# Shaping a nanobody against a response regulatory domain-containing protein

The target is a response regulatory domain-containing protein from Bacteroidota.

Target sequence: MKKGKVILIVDDNLNFVDRMISLLEEEANISHTVVATDFEEAKIQLNLENPDVVLLDINLPGKNGIEILKHIREKNYQCEVIMITNHFDEYYRQQCFDLGAKHFIDKSNDFGKVPSIIRESAVAN

Starting nanobody binder, numbered sequentially along its chain: QVQLQESGGGLVQAGGSLRLSCAASGNSYSLRLMGWYRQAPGKEREFVAAITSDGNTEYADSVKGRFTISRDNAKNTVYLQMNSLKPEDTAVYYCASLSRRYWGQGTQVTVSS

Backbone model:
């Protein structure tokens, strides 16, 4: 039986995380969401949950979100990465796309667009 | 809301065994990924073990082969069987819901040499 998508949210702002979970809970194409607030938690969730989509903040305590993106590429996890950040920095934007991120979106202005981005991010059938 | 209550901590000799329990309540989503963290004095909290509702597990390298995480979904209870304990395992052990990042109050484990 095919289940909906598993979403990993990587962000240390728990108020933002709670708002995102509430937004995504209404989506029929999402099986569940899981949360990591730093690099080590993200590694645990990637191994245990095999997420289909990762919503990834750059600004994290310790190793930043770009280190997580590098880890995803190095380990060949089969997930789509959507970068979510409070401001656009062309250096980070280009670096993230070079590392295989599919989207780079504004945390404040594009919050409401995340469900549609996930719906358009079809798993290879 | 999620409520987590640890029990089973105590004092044990090196080489001994201890079994921790975590009674949990919450919705199935919040209890999907459960685990244990520990914190020794003066150190940051560190991951020990995690288990999904489907029974998939992950362990920190420092405890592999000695600790076993399990769960009883009917009782919403997670267990940590700790064997071959070392003084380095001395810490406060916290039960956690990793799906929503809730923590218990912690239970002290002390391993004497």
């Amino acid at each position: 039986m095919k289940k909906g998508k598993v979403i990993l949210i990587v962000d240390d702002n728990l108020n933002f995380v709670d708002r995102m979970i509430s937004l995504l809970e209404e989506e029929a194409n999402i099986s569940h969401t899981v949360v990591a607030t730093d690099f080590e938690e993200a590694k645990i969730q990637l191994n245990l949950e095999n997420p289909d989509v990762v919503l990834l903040d750059i600004n994290l305590p310790g190793k930043n979100g770009i280190e997580i993106l590098k880890h995803i590429r190095e380990k060949n996890y089969q997930c789509e990465v959507i970068m979510i950040t409070n401001h656009f920095d062309e250096y980070y934007r280009q670096q993230c796309f070079d590392l295989g991120a599919k989207h780079f979106i504004d945390k404040s202005n594009d919050f409401g667009k995340v469900p549609s981005i996930i719906r358009e991010s079809a798993v290879a059938n | 809301q999620v409520q987590l209550q640890e029990s089973g901590g105590g004092l044990v000799q090196a080489g001994g065994s201890l079994r921790l329990s975590c009674a949990a309540s919450g919705n199935s989503y919040s209890l999907r990924l459960m685990g244990w963290y520990r914190q020794a004095p003066g150190k940051e909290r560190e991951f020990v073990a995690a288990i999904t509702s489907d029974g998939n597990t992950e362990y920190a390298d420092s405890v592999k082969g000695r600790f076993t995480i399990s769960r009883d979904n009917a009782k919403n209870t997670v267990y940590l069987q700790m064997n071959s304990l070392k003084p380095e395992d001395t810490a406060v052990y916290y039960c956690a819901s990793l799906s929503r990042r809730y923590w218990g109050q912690g239970t002290q484990v002390t391993v004497s040499s």

All structures and outcomes here come from comparing computed models, and none is measured.

## 1. L98F and R101T

Do these CDR3 mutations improve complementarity with the target? No, predicted binding is about unchanged, and the parent sequence stays. In the parent, Leu98 makes a backbone hydrogen bond to target Gln45, while Arg101 rests against target Thr37 and forms a salt bridge with Glu41. Threonine cannot supply that charge, but the mutant's placement is too uncertain to explain the tie.

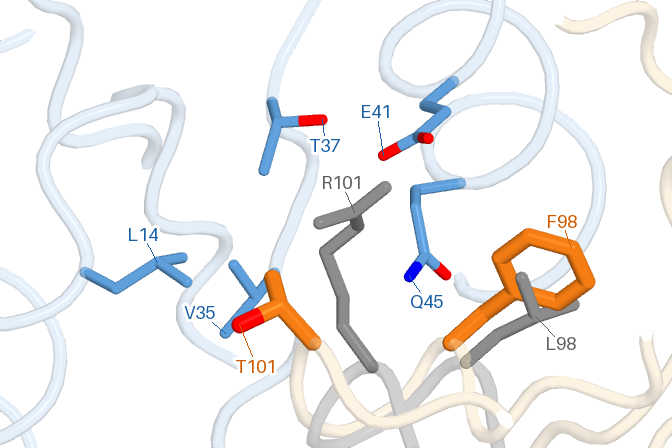
L98F and R101T near target Val35, Thr37, Glu41 and Gln45, with old side chains gray, new ones orange and target residues blue. Throughout, dashed lines are the polar contacts of just the one model drawn; the text goes by what most predictions agree on, which may be fewer bonds.

## 2. L33W and T57P

Is predicted binding lower or higher after these mutations? Lower. The binder's Leu33, in CDR1, only grazes target Gln45, Leu48 and Glu49, and its Thr57, in CDR2, only grazes Leu48. The mutant has no reliable placement. Tryptophan may be too bulky, or proline may strain the loop, but the pair cannot be separated.

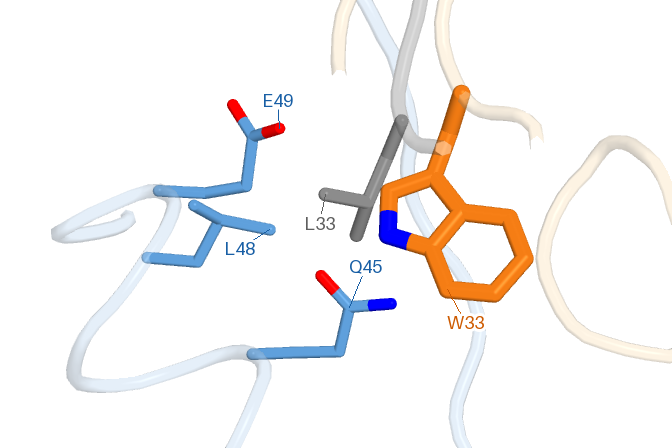
L33W beside target Gln45, Leu48 and Glu49.

## 3. R100I

Does predicted binding drop with R100I? No, it climbs, and this mutant becomes the parent sequence. Arg100 in CDR3 lies against target Ile21, whereas Ile100 holds no consistent contact. Elsewhere, binder Leu98 gains packing with target Ile44 and binder Arg101 with target Glu41, while binder Tyr29 loses target His32. Removing a long, charged side chain from beside a hydrophobic residue may let the loop settle better.

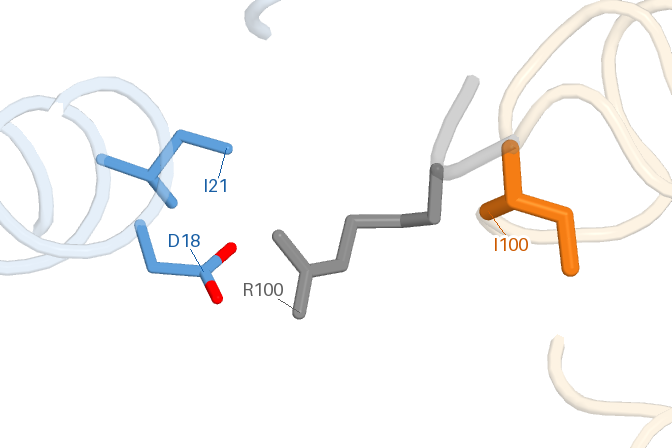
R100I near target Asp18 and Ile21.

## 4. T52I and E58M

Do these CDR2 mutations improve the fit? No, predicted binding worsens. The parent's Thr52 and Glu58 both lean on target Leu48, and Glu58 hydrogen-bonds to target Asn47. Hydrophobic replacements might seem suited to a leucine, yet the mutant finds no dependable position. Lost polar groups or altered shape could be responsible.

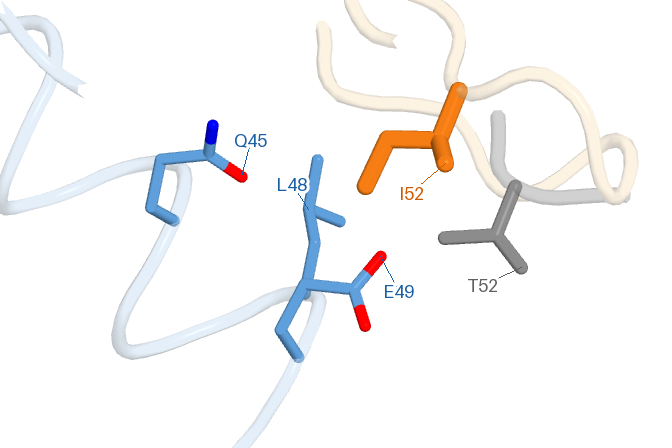
T52I beside target Gln45, Leu48 and Glu49.

## 5. Y29I, R32L, E58I and R101Y

Is binding expected to be lower or higher with this set? Much lower, with no trustworthy model of the complex. In the parent, Tyr29 touches target Thr33, and the other positions make polar links to the target: Arg32 to His32 and Glu49, Glu58 to Asn47, and Arg101 to Thr37 and Glu41. Removing these charges together may be too disruptive, though no single mutation can be blamed.

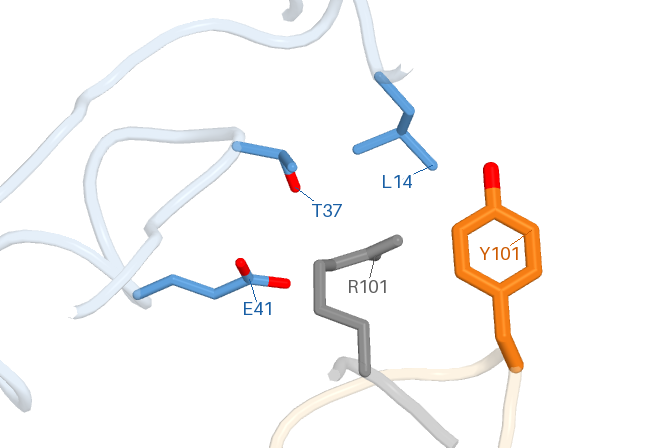
R101Y near target Leu14, Thr37 and Glu41, with the mutant laid onto the earlier design's pose.

## 6. Y29F and L33V

Does predicted binding fall with this CDR1 pair? No, it rises, and both mutations are kept. Binder Tyr29 sits against target Thr33 and binder Leu33 against target Leu48. Their replacements make only glancing contact, Phe29 with target His32 and Thr33, and Val33 with target Gln45, Leu48 and Glu49. Binder Glu58 gains packing with target Asn47, while binder Leu98 loses target Ile44. These contacts do not explain the gain.

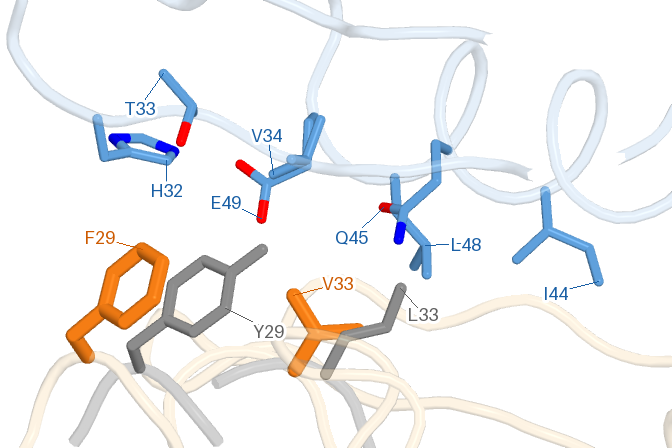
Y29F and L33V with target His32, Thr33, Gln45, Leu48 and Glu49.

## 7. F29I and T52V

Do these mutations improve complementarity? No, predicted binding is about the same, and neither is kept. Binder Ile29 gives up the light touch of Phe29 on target His32 and Thr33. Binder Val52 meets target Leu48 just as the similarly shaped threonine does. The ring apparently contributes little in this parent, as does the threonine hydroxyl.

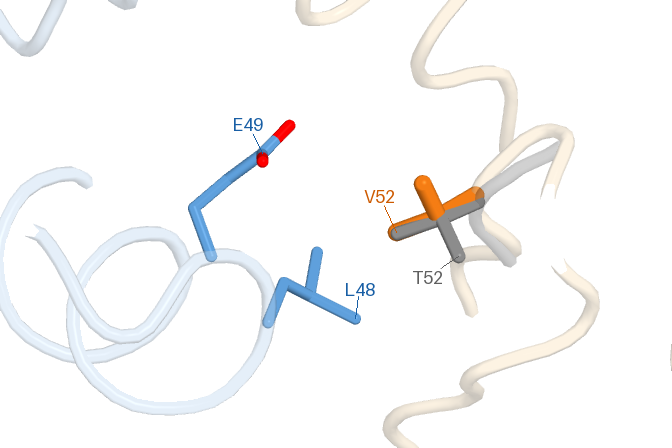
T52V beside target Leu48 and Glu49.

## 8. R32K

Is predicted binding lower or higher after R32K? Much higher, and the mutant becomes the parent sequence. Arg32 in CDR1 hydrogen-bonds to target His32 and forms a salt bridge with target Glu49. Lys32 keeps only packing against His32, and binder Glu58 also loses its hold on target Asn47.

However, binder Phe29 now settles against target Glu25, Ser31 and His32. Lysine's smaller tip may let CDR1 seat its aromatic ring, a gain that seems to outweigh the lost polar bonds.

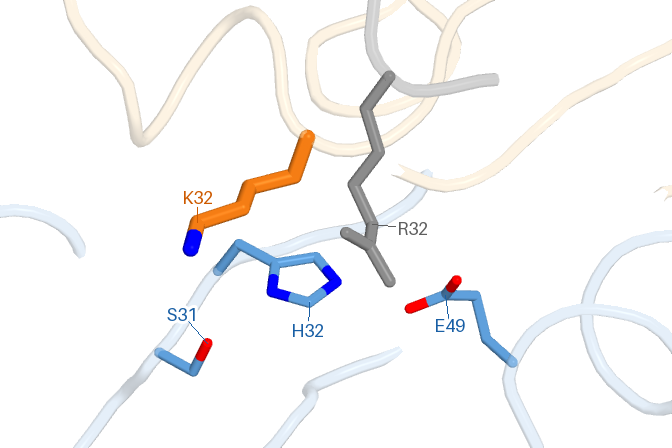
R32K near target Ser31, His32 and Glu49.

## 9. F29V and I100L

Does modelled binding drop with this pair? Yes, steeply. Binder Phe29 covers target Glu25, Ser31, His32 and Thr33, but Val29 has no lasting contact. Binder Ile100, which by now rests on target Ile21, becomes a leucine that only skims it.

Binder Val33, Ser99 and Arg101 also lose contacts along the target strand from Thr33 to Val35, although binder Leu98 gains a backbone hydrogen bond to target Gln45. With the ring now seated, shrinking it probably costs more than in mutant 7, but I100L may share the blame.

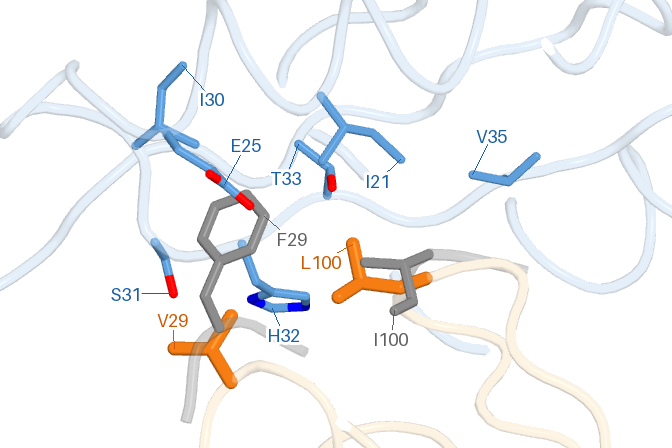
F29V and I100L with target Ile21, Glu25, Ser31, His32 and Thr33.

## 10. E58W

Does E58W improve the fit to the target? No, predicted binding worsens greatly. Glu58 in CDR2 lies against target Leu48, and with tryptophan the binder cannot be placed with confidence. The large ring may be hard to accommodate among this parent's CDR2 residues.

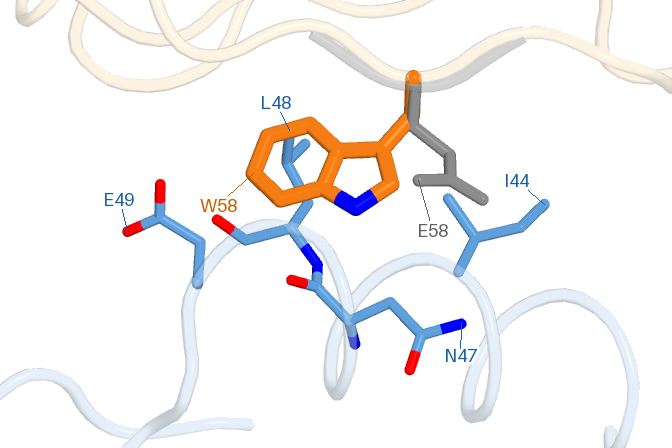
E58W near target Ile44, Asn47, Leu48 and Glu49, with the mutant laid onto the earlier design's pose.

## 11. A50P

Is computed binding lower or higher after A50P? Lower. Ala50 in CDR2 hardly reaches target Leu48, and proline makes fuller contact, but binder Leu98 loses its packing with target Gln45. In this parent, the rigid ring may buy a local contact at the expense of the fit nearby.

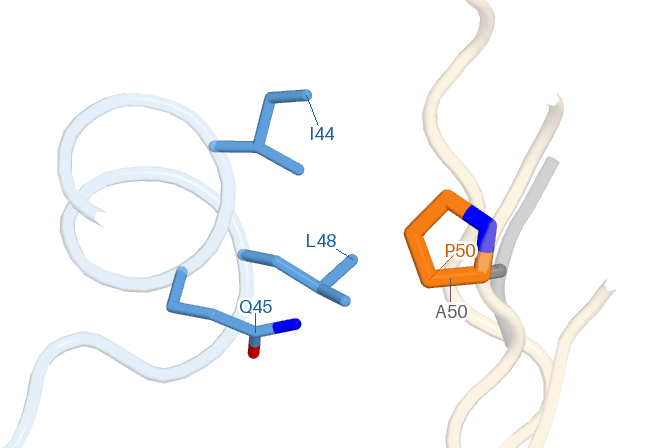
A50P beside target Ile44, Gln45 and Leu48.

## 12. F29H

Does predicted binding drop with F29H? Yes, sharply. Of the target patch beneath Phe29, histidine merely brushes Thr33. Binder Val33 loses target Val34 and Glu49, and binder Leu98 loses its backbone-to-backbone hydrogen bond with target Val35. Binder Glu58 regains its bond to target Asn47, evidently too little to compensate. A smaller, more polar ring seems unable to anchor CDR1 as phenylalanine does.

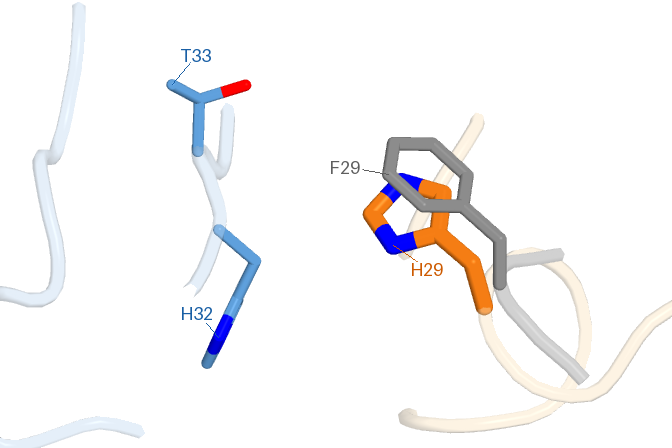
F29H near target His32 and Thr33, with the old binder laid onto the new pose.

## 13. F29G, K32R, E58R and R101L

Do these mutations improve complementarity? No, predicted binding is far worse, and the mutant's position is unresolved. They remove the binder's Phe29 ring, reverse the favorable R32K, flip the charge beside target Leu48, and give up Arg101's bonds to target Thr37 and Glu41. Earlier mutants make the CDR1 changes likely contributors, but the effect of each is unknown.

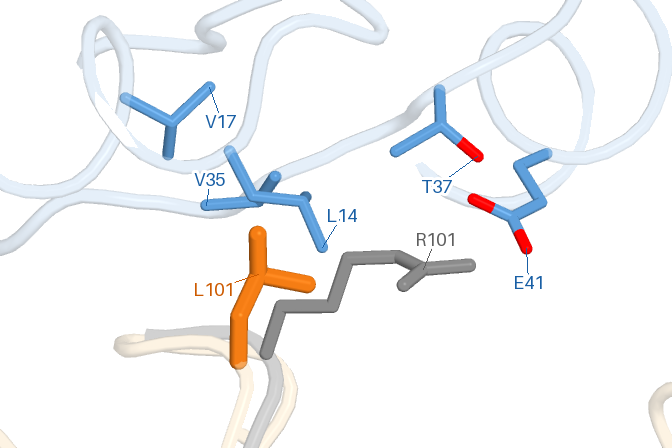
R101L near target Leu14, Val35, Thr37 and Glu41, with the mutant laid onto the earlier design's pose.

## 14. L98V

Is predicted binding lower or higher after L98V? Far lower, with no credible placement of the binder. Leu98 in CDR3 lies against target Gln45 and pairs its backbone with that of target Val35. Valine has the same backbone groups, but it is shorter and branches closer to the main chain, which may spoil both the reach and the pairing.

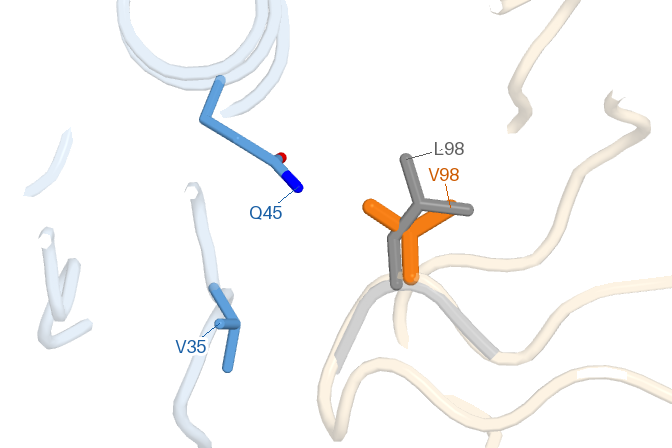
L98V near target Val35 and Gln45, with the mutant laid onto the earlier design's pose.

## 15. F29K

Is binding expected to drop with F29K? Yes, it drops, though less than with histidine. Binder Lys29 still touches target Ser31 and His32 and adds a hydrogen bond to the backbone of target Ile30, but it lacks phenylalanine's contacts with target Glu25 and Thr33. Binder Ser99 loses its backbone hydrogen bond to Thr33, while binder Leu98 gains one to target Gln45. Lysine's long chain seems to replace only part of the ring's surface.

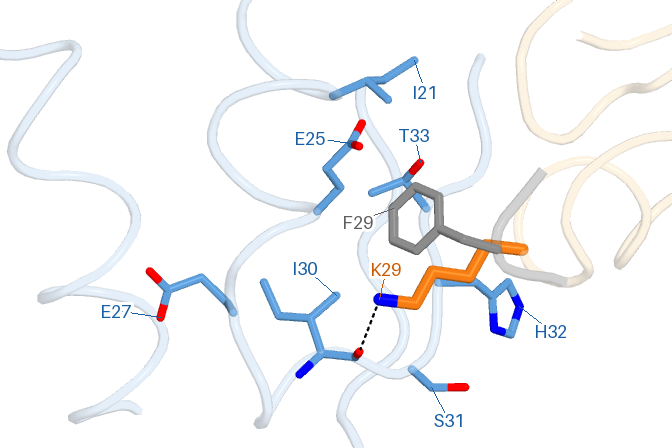
F29K with target Glu25, Ile30, Ser31, His32 and Thr33.

## 16. E58L

Does E58L improve the interface? No, predicted binding is essentially unchanged, so the parent sequence stays. Binder Leu58 extends glutamate's contact with target Leu48 to Ile44 and Asn47. Binder Phe29 also reaches target Ile21, and binder Leu98 gains a backbone hydrogen bond to target Gln45. The charge at position 58 appears dispensable, but added contacts do not guarantee a gain.

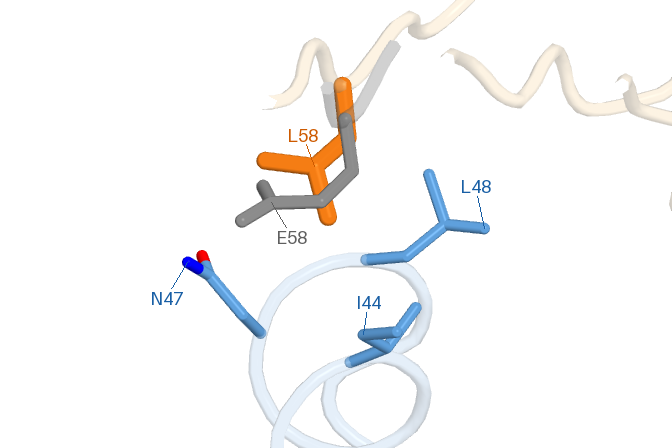
E58L beside target Ile44, Asn47 and Leu48.

## 17. A50P, T52N, E58W and R101L

Is predicted binding lower or higher with this set? Higher, and all four mutations are kept. In CDR2, Pro50 presses against target Leu48, which alanine hardly reaches. Asn52 trades threonine's packing for hydrogen bonds to target Glu49 and the Leu48 backbone, and Trp58 meets target Ile44 instead of Leu48. In CDR3, Leu101 gives up arginine's hydrogen bond and salt bridge but retains target Val35 and Thr37 and adds hydrophobic Leu14.

Elsewhere, binder Phe29 gains target Ile21, binder Phe47 gains target Glu41, and binder Ser99 adds a hydrogen bond to the target's Thr33 backbone, while binder Leu98 loses target Gln45. A50P and E58W each lower predicted binding alone, so their effects evidently depend on context. Asn52 may help them fit, but no mutant isolates it.

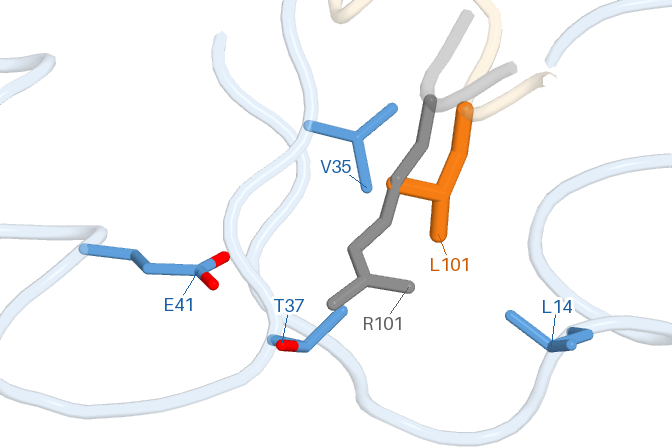
R101L with target Leu14, Val35, Thr37 and Glu41.

## The resulting design

Mutant 17 is the best overall, with a confidently modelled interface and far better predicted binding than the start. It carries Y29F, R32K, L33V, A50P, T52N, E58W, R100I and R101L.

Final sequence: QVQLQESGGGLVQAGGSLRLSCAASGNSFSLKVMGWYRQAPGKEREFVAPINSDGNTWYADSVKGRFTISRDNAKNTVYLQMNSLKPEDTAVYYCASLSILYWGQGTQVTVSS

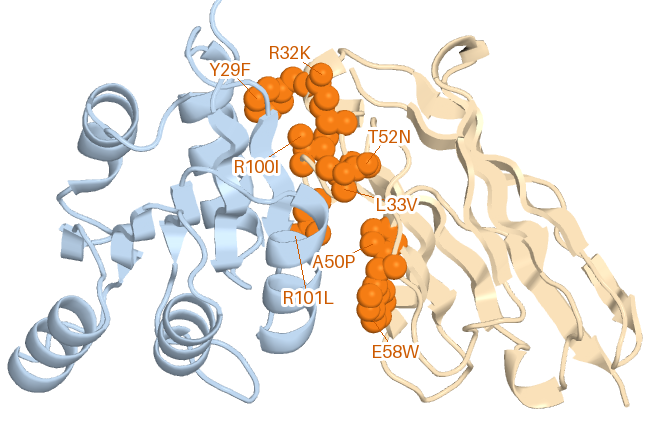
The whole final complex, with the target pale blue, the binder pale orange and side chains that differ from the start as orange spheres.

## What does this target want from a binder?

In CDR1, the predictions favor phenylalanine at position 29, spread over target Ile21, Glu25 and Ser31 to Thr33. They prefer lysine to arginine at 32, against target His32, and accommodate a compact valine at 33, by target Val34 and Glu49.

In CDR3, they favor Leu98 and Ser99 hydrogen-bonding to the target strand at Val35 and Thr33, and isoleucine at 100 beside target Ile21. Leucine at 101, by target Leu14, is supported only together with Pro50, Asn52 and Trp58. That CDR2 group offers nonpolar surface to target Leu48 and Ile44 and polar bonds to Glu49 and the Leu48 backbone. The binder's framework completes the interface, with Tyr37 hydrogen-bonding to target Glu41 and Phe47 lying against Glu41 and Ile44.

The predictions argue against smaller or polar replacements for a seated Phe29, against valine at 98, and against adding Pro50 or Trp58 alone. Overall, they favor close fit and backbone pairing over preserving the original salt bridges.